The target is adenine phosphoribosyltransferase from Drosophila pseudoobscura pseudoobscura: MSQVSAEDKLDYVKSKIGEYPNFPKEGILFRDIFGALTDPKACVYLRDLLVQYIRQSQPEVEVIVGLDSRGFLFNLLLATELGVGYTPIRKKGKLAGEVVSVEYQLEYGSDTFELQRTAIQPGQKVVIVDDLLATGGSLLAASELVRKVGGVVLESLVVMELVGLDGRKKLDCKVHSLIKY

The starting nanobody, numbered sequentially along its chain, is: QVQLVESGGGVVQPGRSLRLSCAASGSTFVLISMGWYRQAPGKQRELVASIDLLDDLINYADSVKGRFTISRDNSKNTMYLQMNSLKPEDTAVYYCYAIAIDRRSLSKYDFYDYWGQGTQVTVSS

Modelled complex:
């Protein structure tokens, strides 16, 4: 066999995602992308899957945006493979220079994401990349930040999705997940 | 916030059965795990059974395996504990426990845990 199918690559990547019962709390099954990233074959397959998907679905992409912190794992790799730039979205206070921000009020405080104002030029076409879609709050905030600086959100792409949390429902752009749990 | 209300406790003879219920309510949170803990007088609170609501992974304490069954009604956010072949050593206050994520959170894994008020189960002749 001189070829590996996309389905076989995906199965292999999924088999290498770490699973940790009762972490960080009793009754939680934590899925850990780092298990896959320590395996060289899974790294290559994950790259192939992400790059192939973006080339097919969003060939006009100009900037890859990654979210704090595990979204960053893919940014430089994808940007270089696709011939585009990348920029991070970070939690409050972690980026230098002028930032735009989105703040959400929670029952017990607030959450804030930031993007450097100059990181994306108006009209630039963006794919947002992260490791996990859970409640969808982080991807929604990321989309809002990209739009605040005049960027165009083409799609949000994640490695893993927790389908039972219905995070996909709150997003108003195209969303793709490689692995659904 | 999540509120947990237990019901179904009582006094029963050894060998008999009880069914506990835990109703969960809350508008801004998603439940991702539920379970039952118990605390006998003078002892530490211990896990009885738990269920991962995303993957349906169930765990039981060794002392209750084969006798107790945890289940849930997916449409109602209600969890049950069927307790068969009850023994005096099952006497305890049984607490419903849940873990939730705030739907509004920007963090993917900010978990909150909640406890019910407890329901007494007494197994005695």
């Amino acid at each position: 066999m001189s070829q590996v199918s996309a389905e076989d690559k995906l199965d292999y990547v999924k088999s290498k995602i770490g699973e940790y019962p009762n972490f960080p709390k009793e009754g939680i099954l934590f899925r850990d992308i780092f298990g896959a990233l320590t395996d060289p074959k899974a790294c290559v397959y994950l790259r192939d899957l992400l790059v192939q998907y973006i080339r097919q679905s969003q060939p006009e992409v100009e900037v890859i945006v990654g979210l704090d912190s595990r979204g960053f794992l893919f940014n430089l790799l994808l940007a270089t493979e696709l011939g585009v730039g990348y920029t991070p979205i970070r939690k409050k206070g972690k980026l230098a220079g002028e930032v735009v921000s989105v703040e959400y009020q929670l029952e017990y405080g607030s959450d804030t994401f930031e993007l450097q104002r100059t990181a994306i030029q108006p009209g630039q076409k963006v794919v947002i990349v992260d490791d996990l879609l859970a409640t969808g709050g982080s991807l929604l905030a990321a989309s809002e930040l990209v739009r605040k600086v005049g960027g165009v959100v083409l799609e949000s792409l994640v490695v893993m999705e927790l389908v039972g949390l219905d995070g996909r429902k709150k997003l108003d752009c195209k969303v793709h997940s490689l692995i659904k749990y | 916030q999540v509120q947990l209300v237990e019901s179904g406790g009582g006094v029963v003879q050894p060998g008999r059965s009880l069914r506990l219920s835990c109703a969960a309510s809350g508008s801004t949170f998603v439940l991702i795990s539920m379970g039952w803990y118990r605390q006998a007088p003078g002892k530490q609170r211990e896990l009885v059974a738990s269920i991962d609501l995303l993957d349906d992974l169930i765990n039981y304490a060794d002392s209750v395996k084969g006798r107790f069954t945890i289940s849930r009604d997916n449409s109602k956010n209600t969890m049950y504990l069927q307790m068969n072949s009850l023994k005096p050593e099952d006497t305890a206050v049984y607490y419903c426990y849940a873990i939730a994520i705030d739907r509004r959170s920007l963090s993917k894994y900010d978990f909150y845990d909640y406890w019910g008020q407890g329901t007494q189960v007494t197994v005695s002749s």

Every structure and binding effect described here is a computational prediction rather than a measurement.

Serine 105 in the binder's CDR3 hydrogen-bonds to target Asp111. Would we expect swapping it to proline to weaken binding? Yes, much weaker binding is predicted, and no reliable pose emerges. Proline lacks the hydroxyl and constrains the backbone, which may distort the loop.

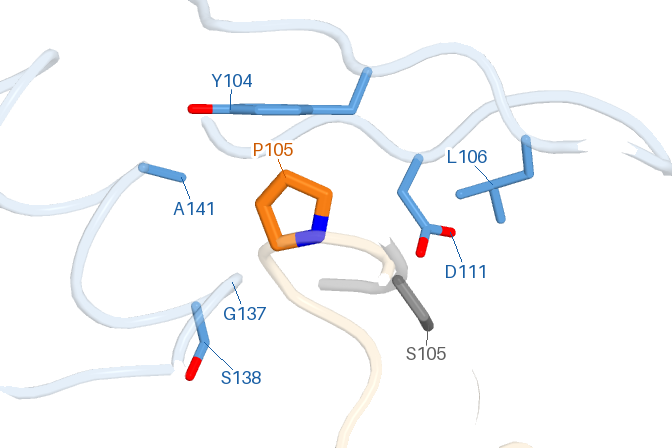
Serine 105 to proline, laid onto the parent's pose near target Tyr104 and Asp111, with the old side chain gray, the new one orange and target residues blue. In every panel, a dashed line is a polar contact in that particular model; the description keeps to bonds found in a majority of the models.

Now swap that same serine 105 to histidine. How should this variant rank against the parent sequence? Below it in predicted binding, with its placement uncertain. Histidine can form hydrogen bonds, so the trouble may be its bulk.

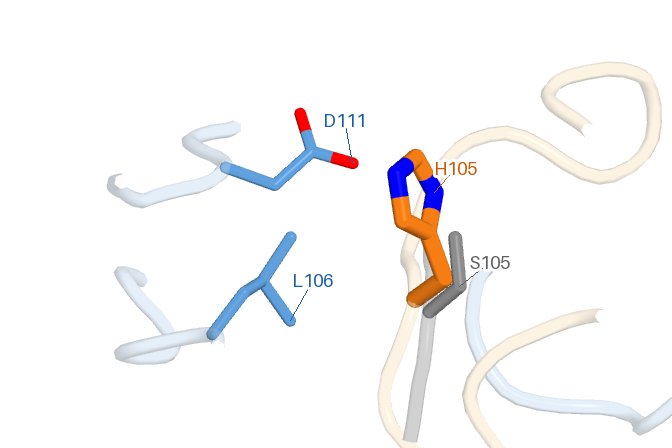
Serine 105 to histidine, near target Leu106 and Asp111.

Next come serine 33 to glycine and lysine 108 to phenylalanine. The CDR1 serine hydrogen-bonds to the backbone of target Gly27, while the CDR3 lysine forms salt bridges with target Asp130 and Asp131. Does this variant bind less well? No, it is predicted to bind about as well, and the parent stays. Gly33 only grazes the target, but Phe108 keeps contact with target Leu132 and Ala134 and reaches Leu162 and Leu165. Hydrophobic packing may offset the lost polar bonds.

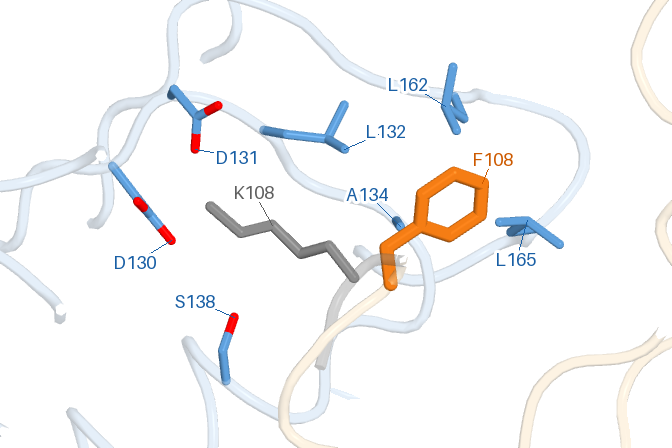
Lysine 108 to phenylalanine, among target Asp130, Asp131, Leu132, Leu162 and Leu165.

Binder Asp102 only brushes the target, whereas binder Leu106 nestles among target Tyr104, Asp111, Thr112, Phe113, Gly137 and Ala141. Does swapping aspartate 102 to tryptophan and leucine 106 to tyrosine strengthen binding? No, predicted binding is far weaker, with no dependable pose. Either large ring could crowd the interface.

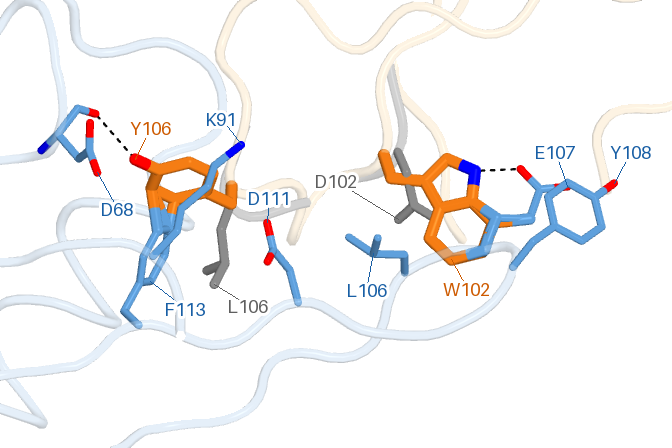
Leucine 106 to tyrosine and aspartate 102 to tryptophan, near target Glu107, Asp111 and Phe113.

Consider leucine 54 to proline with isoleucine 101 to aspartate. The CDR2 leucine rests on target Gly164 and Leu165, and the CDR3 isoleucine on target Thr135. Would we anticipate weaker binding? Yes, much weaker, and the modelled pose is unreliable. A constrained CDR2 or a partly buried charge could be responsible.

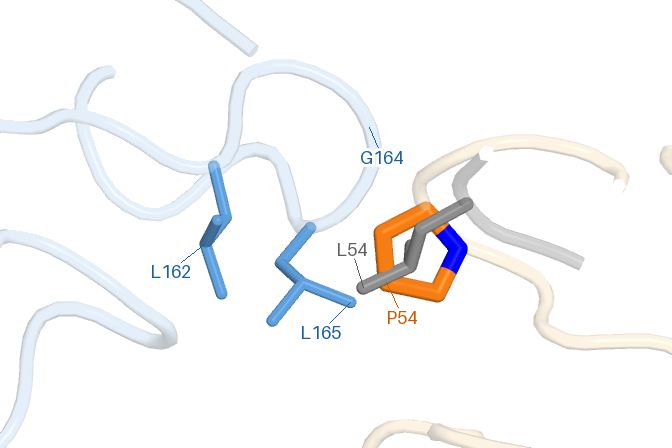
Leucine 54 to proline, beside target Leu162, Gly164 and Leu165.

In CDR3, Ser107 skims target Asp111, and Asp113 forms a salt bridge with target Lys25. Where should serine 107 to asparagine with aspartate 113 to tyrosine rank? Far below the parent in predicted binding, without a trustworthy pose. Losing the charge pair is a plausible cause, though the asparagine may contribute.

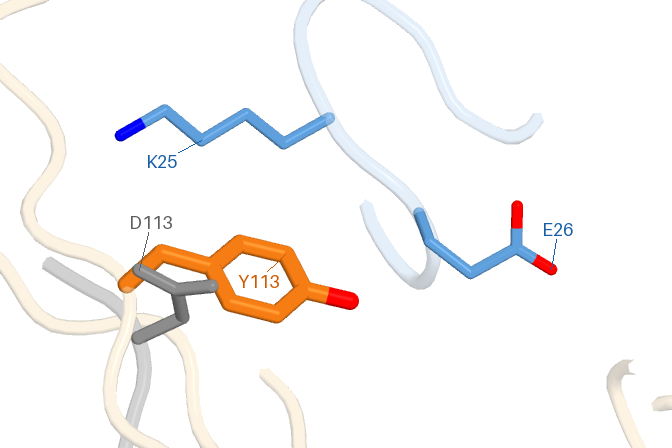
Aspartate 113 to tyrosine, near target Lys25 and Glu26.

Take leucine 106 to phenylalanine, in the pocket by target Tyr104 and Phe113, with phenylalanine 111 to histidine, where the old ring lies against target Pro24, Lys25 and Ile28. Does this variant bind less well? Yes, according to the prediction, which leaves its pose unsettled. The pocket may be too tight for a ring, or histidine too polar for the Ile28 patch.

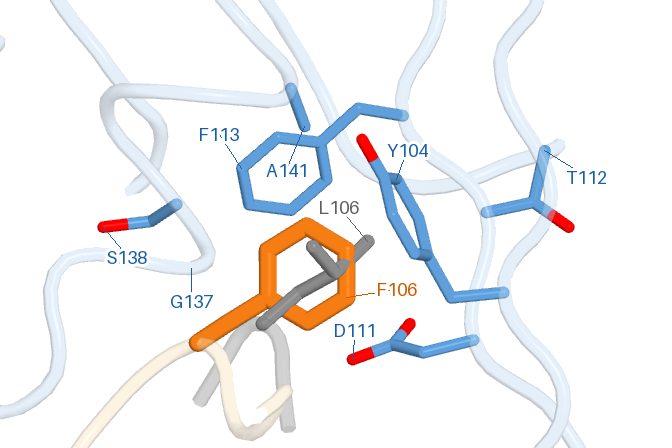
Leucine 106 to phenylalanine, among target Tyr104, Phe113, Gly137 and Ala141.

Thr28 in the binder's CDR1 has no lasting target contact, unlike the pocket-filling Leu106. Does threonine 28 to asparagine with leucine 106 to glutamate strengthen binding? No, computed binding drops sharply, and no firm pose remains. A carboxylate in a largely nonpolar pocket beside target Asp111 is the likelier culprit, although the swaps are not separated.

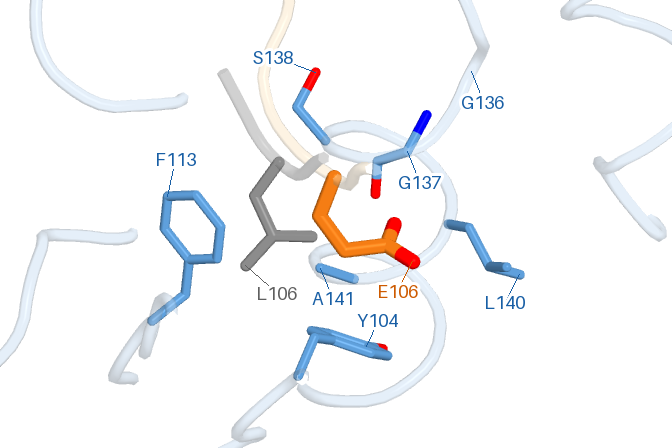
Leucine 106 to glutamate, among target Tyr104, Phe113, Ser138 and Ala141.

Aspartate 52 in CDR2 hydrogen-bonds to the backbone of target Leu29. Would we expect swapping it to asparagine to weaken binding? No, much better binding is predicted, and this variant becomes the parent sequence. Asn52 bonds to the backbone of target Gly27 instead, and binder Arg104 gains a bond to that of target Gln105. The amide keeps aspartate's size but can donate hydrogen bonds, and it probably avoids repulsion from nearby target Glu26.

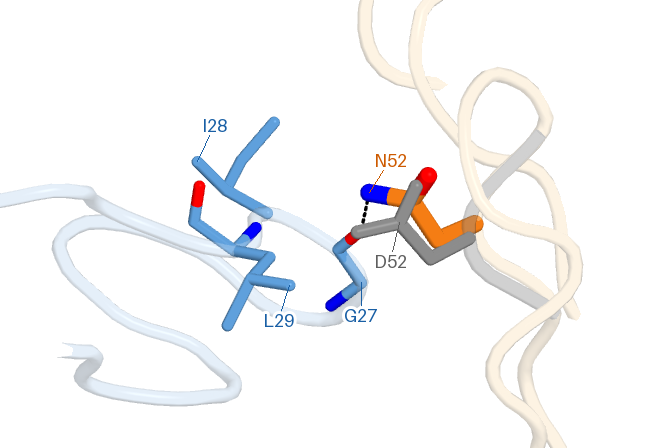
Aspartate 52 to asparagine, beside target Gly27, Ile28 and Leu29.

Now try asparagine 52 to isoleucine, at that bond to target Gly27, with isoleucine 101 to methionine, against target Thr135. How should this variant rank? Below the new parent in predicted binding. Met101 still meets Thr135, and Ile52 leans on target Gly27 and Leu29 without hydrogen bonding. Binder Ser33, Leu47 and Ser50 also lose interactions with target Glu26, suggesting that this region favors a polar fit, though methionine may share the cost.

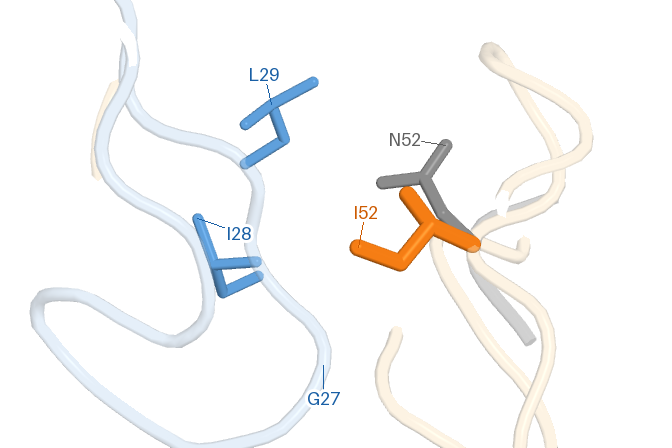
Asparagine 52 to isoleucine, beside target Gly27, Ile28 and Leu29.

Serine 50 in CDR2 hydrogen-bonds to target Glu26. With it swapped to threonine, does the variant bind less well? Yes, weaker binding is predicted. Thr50 hardly reaches Glu26, and the salt bridge between binder Asp55 and target Arg31 disappears. The extra methyl group seems to disturb a close fit.

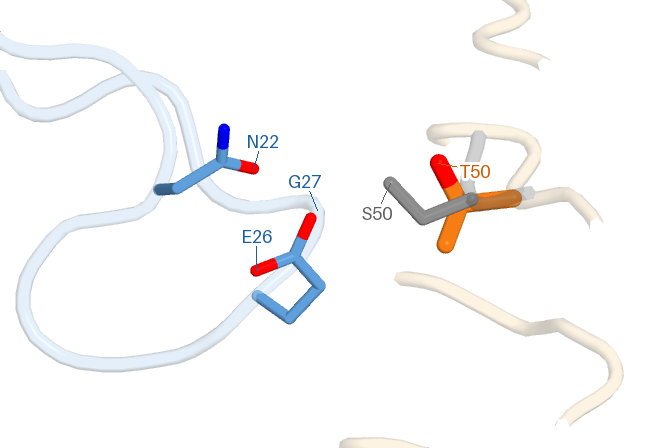
Serine 50 to threonine, near target Asn22, Glu26 and Gly27.

Binder Arg104 bonds to the backbone of target Gln105 and lies against target Leu106. Does arginine 104 to leucine strengthen binding? No, predicted binding stays about the same, so the parent is kept. The leucine settles against target Tyr104, while binder Ser105 loses its bond to target Asp111. Neither that bond nor the arginine's charge appears essential.

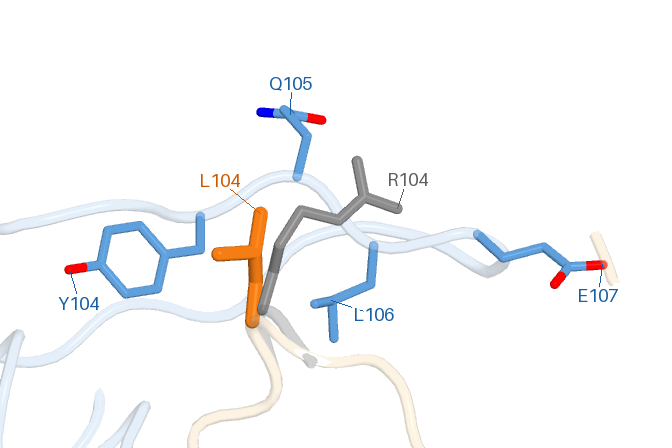
Arginine 104 to leucine, near target Tyr104, Gln105 and Leu106.

In CDR1, Phe29 contacts target Glu107 and Tyr108, while Ser33 now bonds to the backbone of target Glu26. Would we anticipate weaker binding from phenylalanine 29 to tyrosine with serine 33 to tyrosine? Yes, the prediction is weaker. Tyr29 gains a hydrogen bond to Glu107, but Tyr33 loses the backbone bond, and Glu26 trades binder Leu47 and Ser50 for Tyr37 and Tyr97. The bulk at position 33 may displace this target loop.

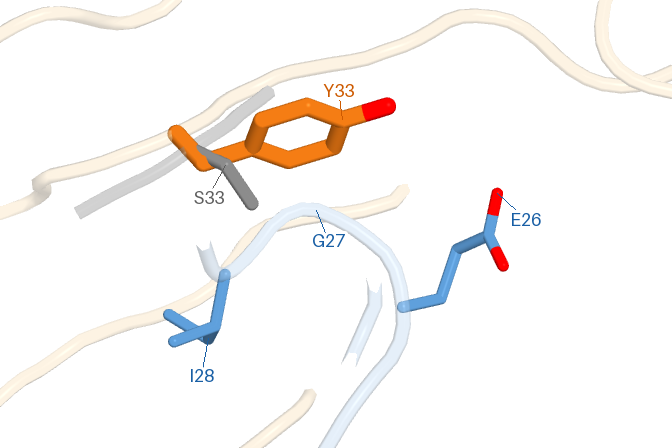
Serine 33 to tyrosine, beside target Glu26, Gly27 and Ile28.

Binder Ile99 sits against target Lys25 and Ile28, and binder Ser107 grazes target Asp111. Where should isoleucine 99 to valine with serine 107 to tyrosine rank? Above the parent in predicted binding, so both swaps carry forward. Val99 keeps the same partners, while Tyr107 spreads across target Lys91, Asp111 and Phe113 and hydrogen-bonds to the backbone of target Thr112. That added surface plausibly explains the gain, though the valine may help.

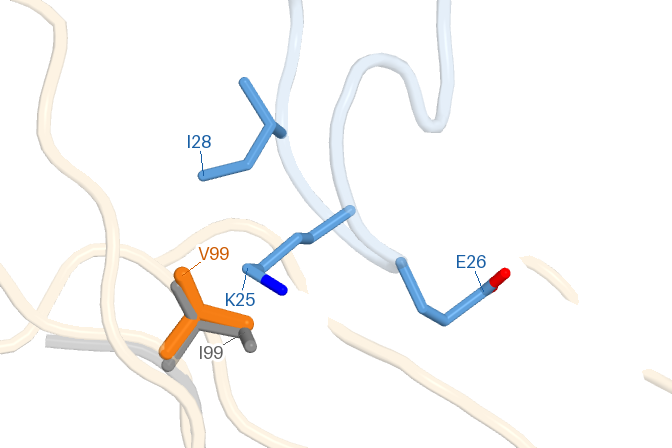
Isoleucine 99 to valine, near target Lys25, Glu26 and Ile28.

Now swap valine 99, still against target Lys25 and Ile28, to arginine. Does this variant bind less well? Yes, far less well in the prediction, with no convincing pose. A long, positive side chain probably fits poorly in a compact hydrophobic site beside a lysine.

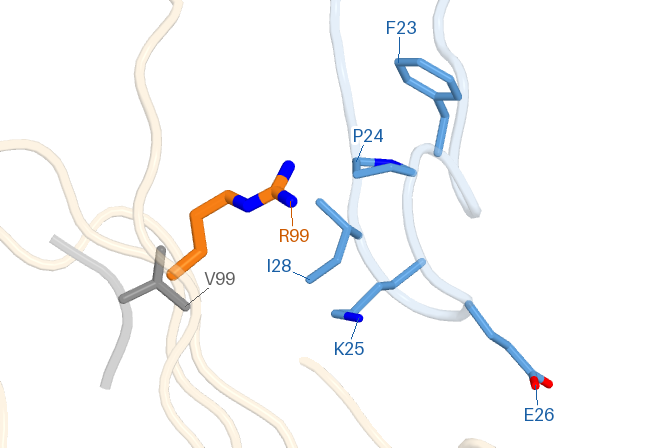
Valine 99 to arginine, near target Pro24, Lys25 and Ile28.

Binder Thr28 now brushes target Glu107, and binder Leu106 still fills the pocket by target Tyr104 and Phe113. Does threonine 28 to aspartate with leucine 106 to isoleucine strengthen binding? Yes, predicted binding improves, making this the parent sequence. Asp28 has no stable target contact. Ile106 retains its pocket neighbors and adds packing and a backbone-to-backbone hydrogen bond with target Ser138, while binder Tyr107 gains a backbone bond to target Asp111. Isoleucine's branching may seat the loop better, although its effect is not isolated.

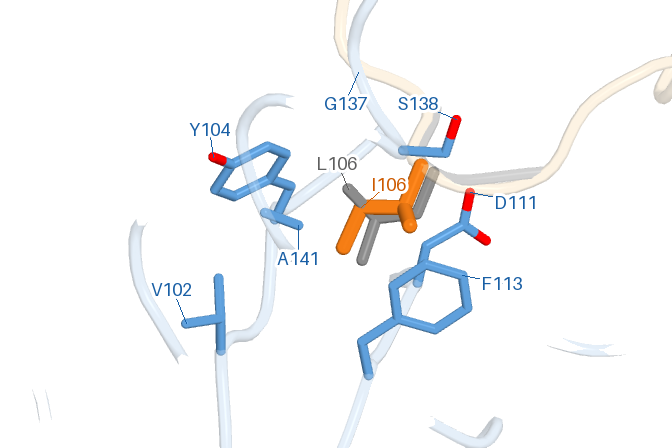
Leucine 106 to isoleucine, among target Tyr104, Phe113, Ser138 and Ala141.

Consider arginine 104 to asparagine, where the arginine lies against target Leu106, with isoleucine 106 back to leucine in the pocket by target Ser138. Would we expect weaker binding? Yes, it is predicted to weaken. Asn104 makes only glancing contact, the restored leucine loses Ser138, and binder Tyr107 loses its backbone bond to target Asp111. This fits a preference for isoleucine, but the shorter side chain at 104 could also matter.

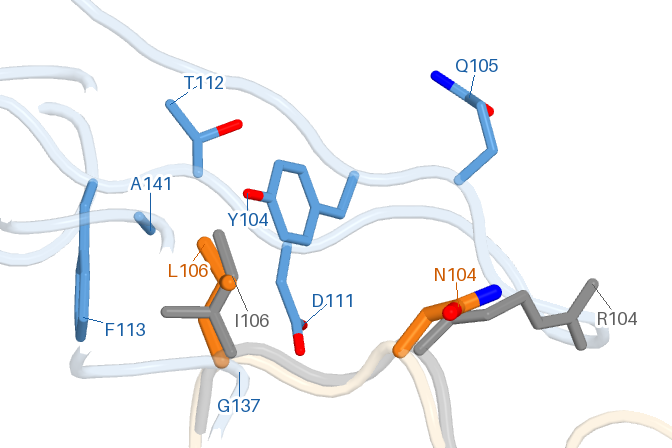
Isoleucine 106 to leucine and arginine 104 to asparagine, near target Tyr104, Gln105, Asp111 and Phe113.

The best design overall carries Asp28, Asn52, Val99, Ile106 and Tyr107. It has a confidently modelled interface and is predicted to bind far better than the starting nanobody.

Its sequence is: QVQLVESGGGVVQPGRSLRLSCAASGSDFVLISMGWYRQAPGKQRELVASINLLDDLINYADSVKGRFTISRDNSKNTMYLQMNSLKPEDTAVYYCYAVAIDRRSIYKYDFYDYWGQGTQVTVSS

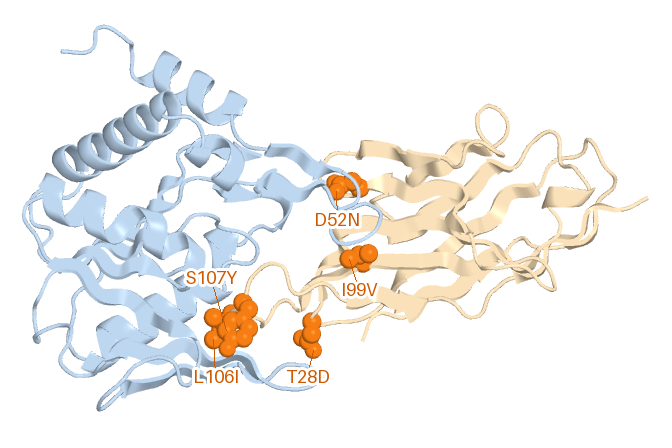
The whole final complex, with the target pale blue, the binder pale orange and side chains that differ from the start as orange spheres.

What, then, does this target want? Along its loop from Pro24 to Leu29, the predictions favor a neutral amide at binder position 52, the clearest single gain, with small serines at 33 and 50. They also favor a compact hydrophobic residue at 99, and keeping Phe111 and the Asp113 that pairs with target Lys25. Around target Tyr104 and Phe113, they favor a branched aliphatic residue at binder position 106, preferably isoleucine, flanked by serine at 105 and tyrosine at 107. Binder position 104 tolerates leucine, and 108 appears to accept either salt bridges or hydrophobic packing.

The predictions disfavor proline or histidine at binder position 105, threonine at 50 and arginine at 99. Less certainly, since these swaps come in pairs, they argue against rings or a negative charge at 106, bulk at 33, isoleucine at 52, proline at 54 and aspartate at 101.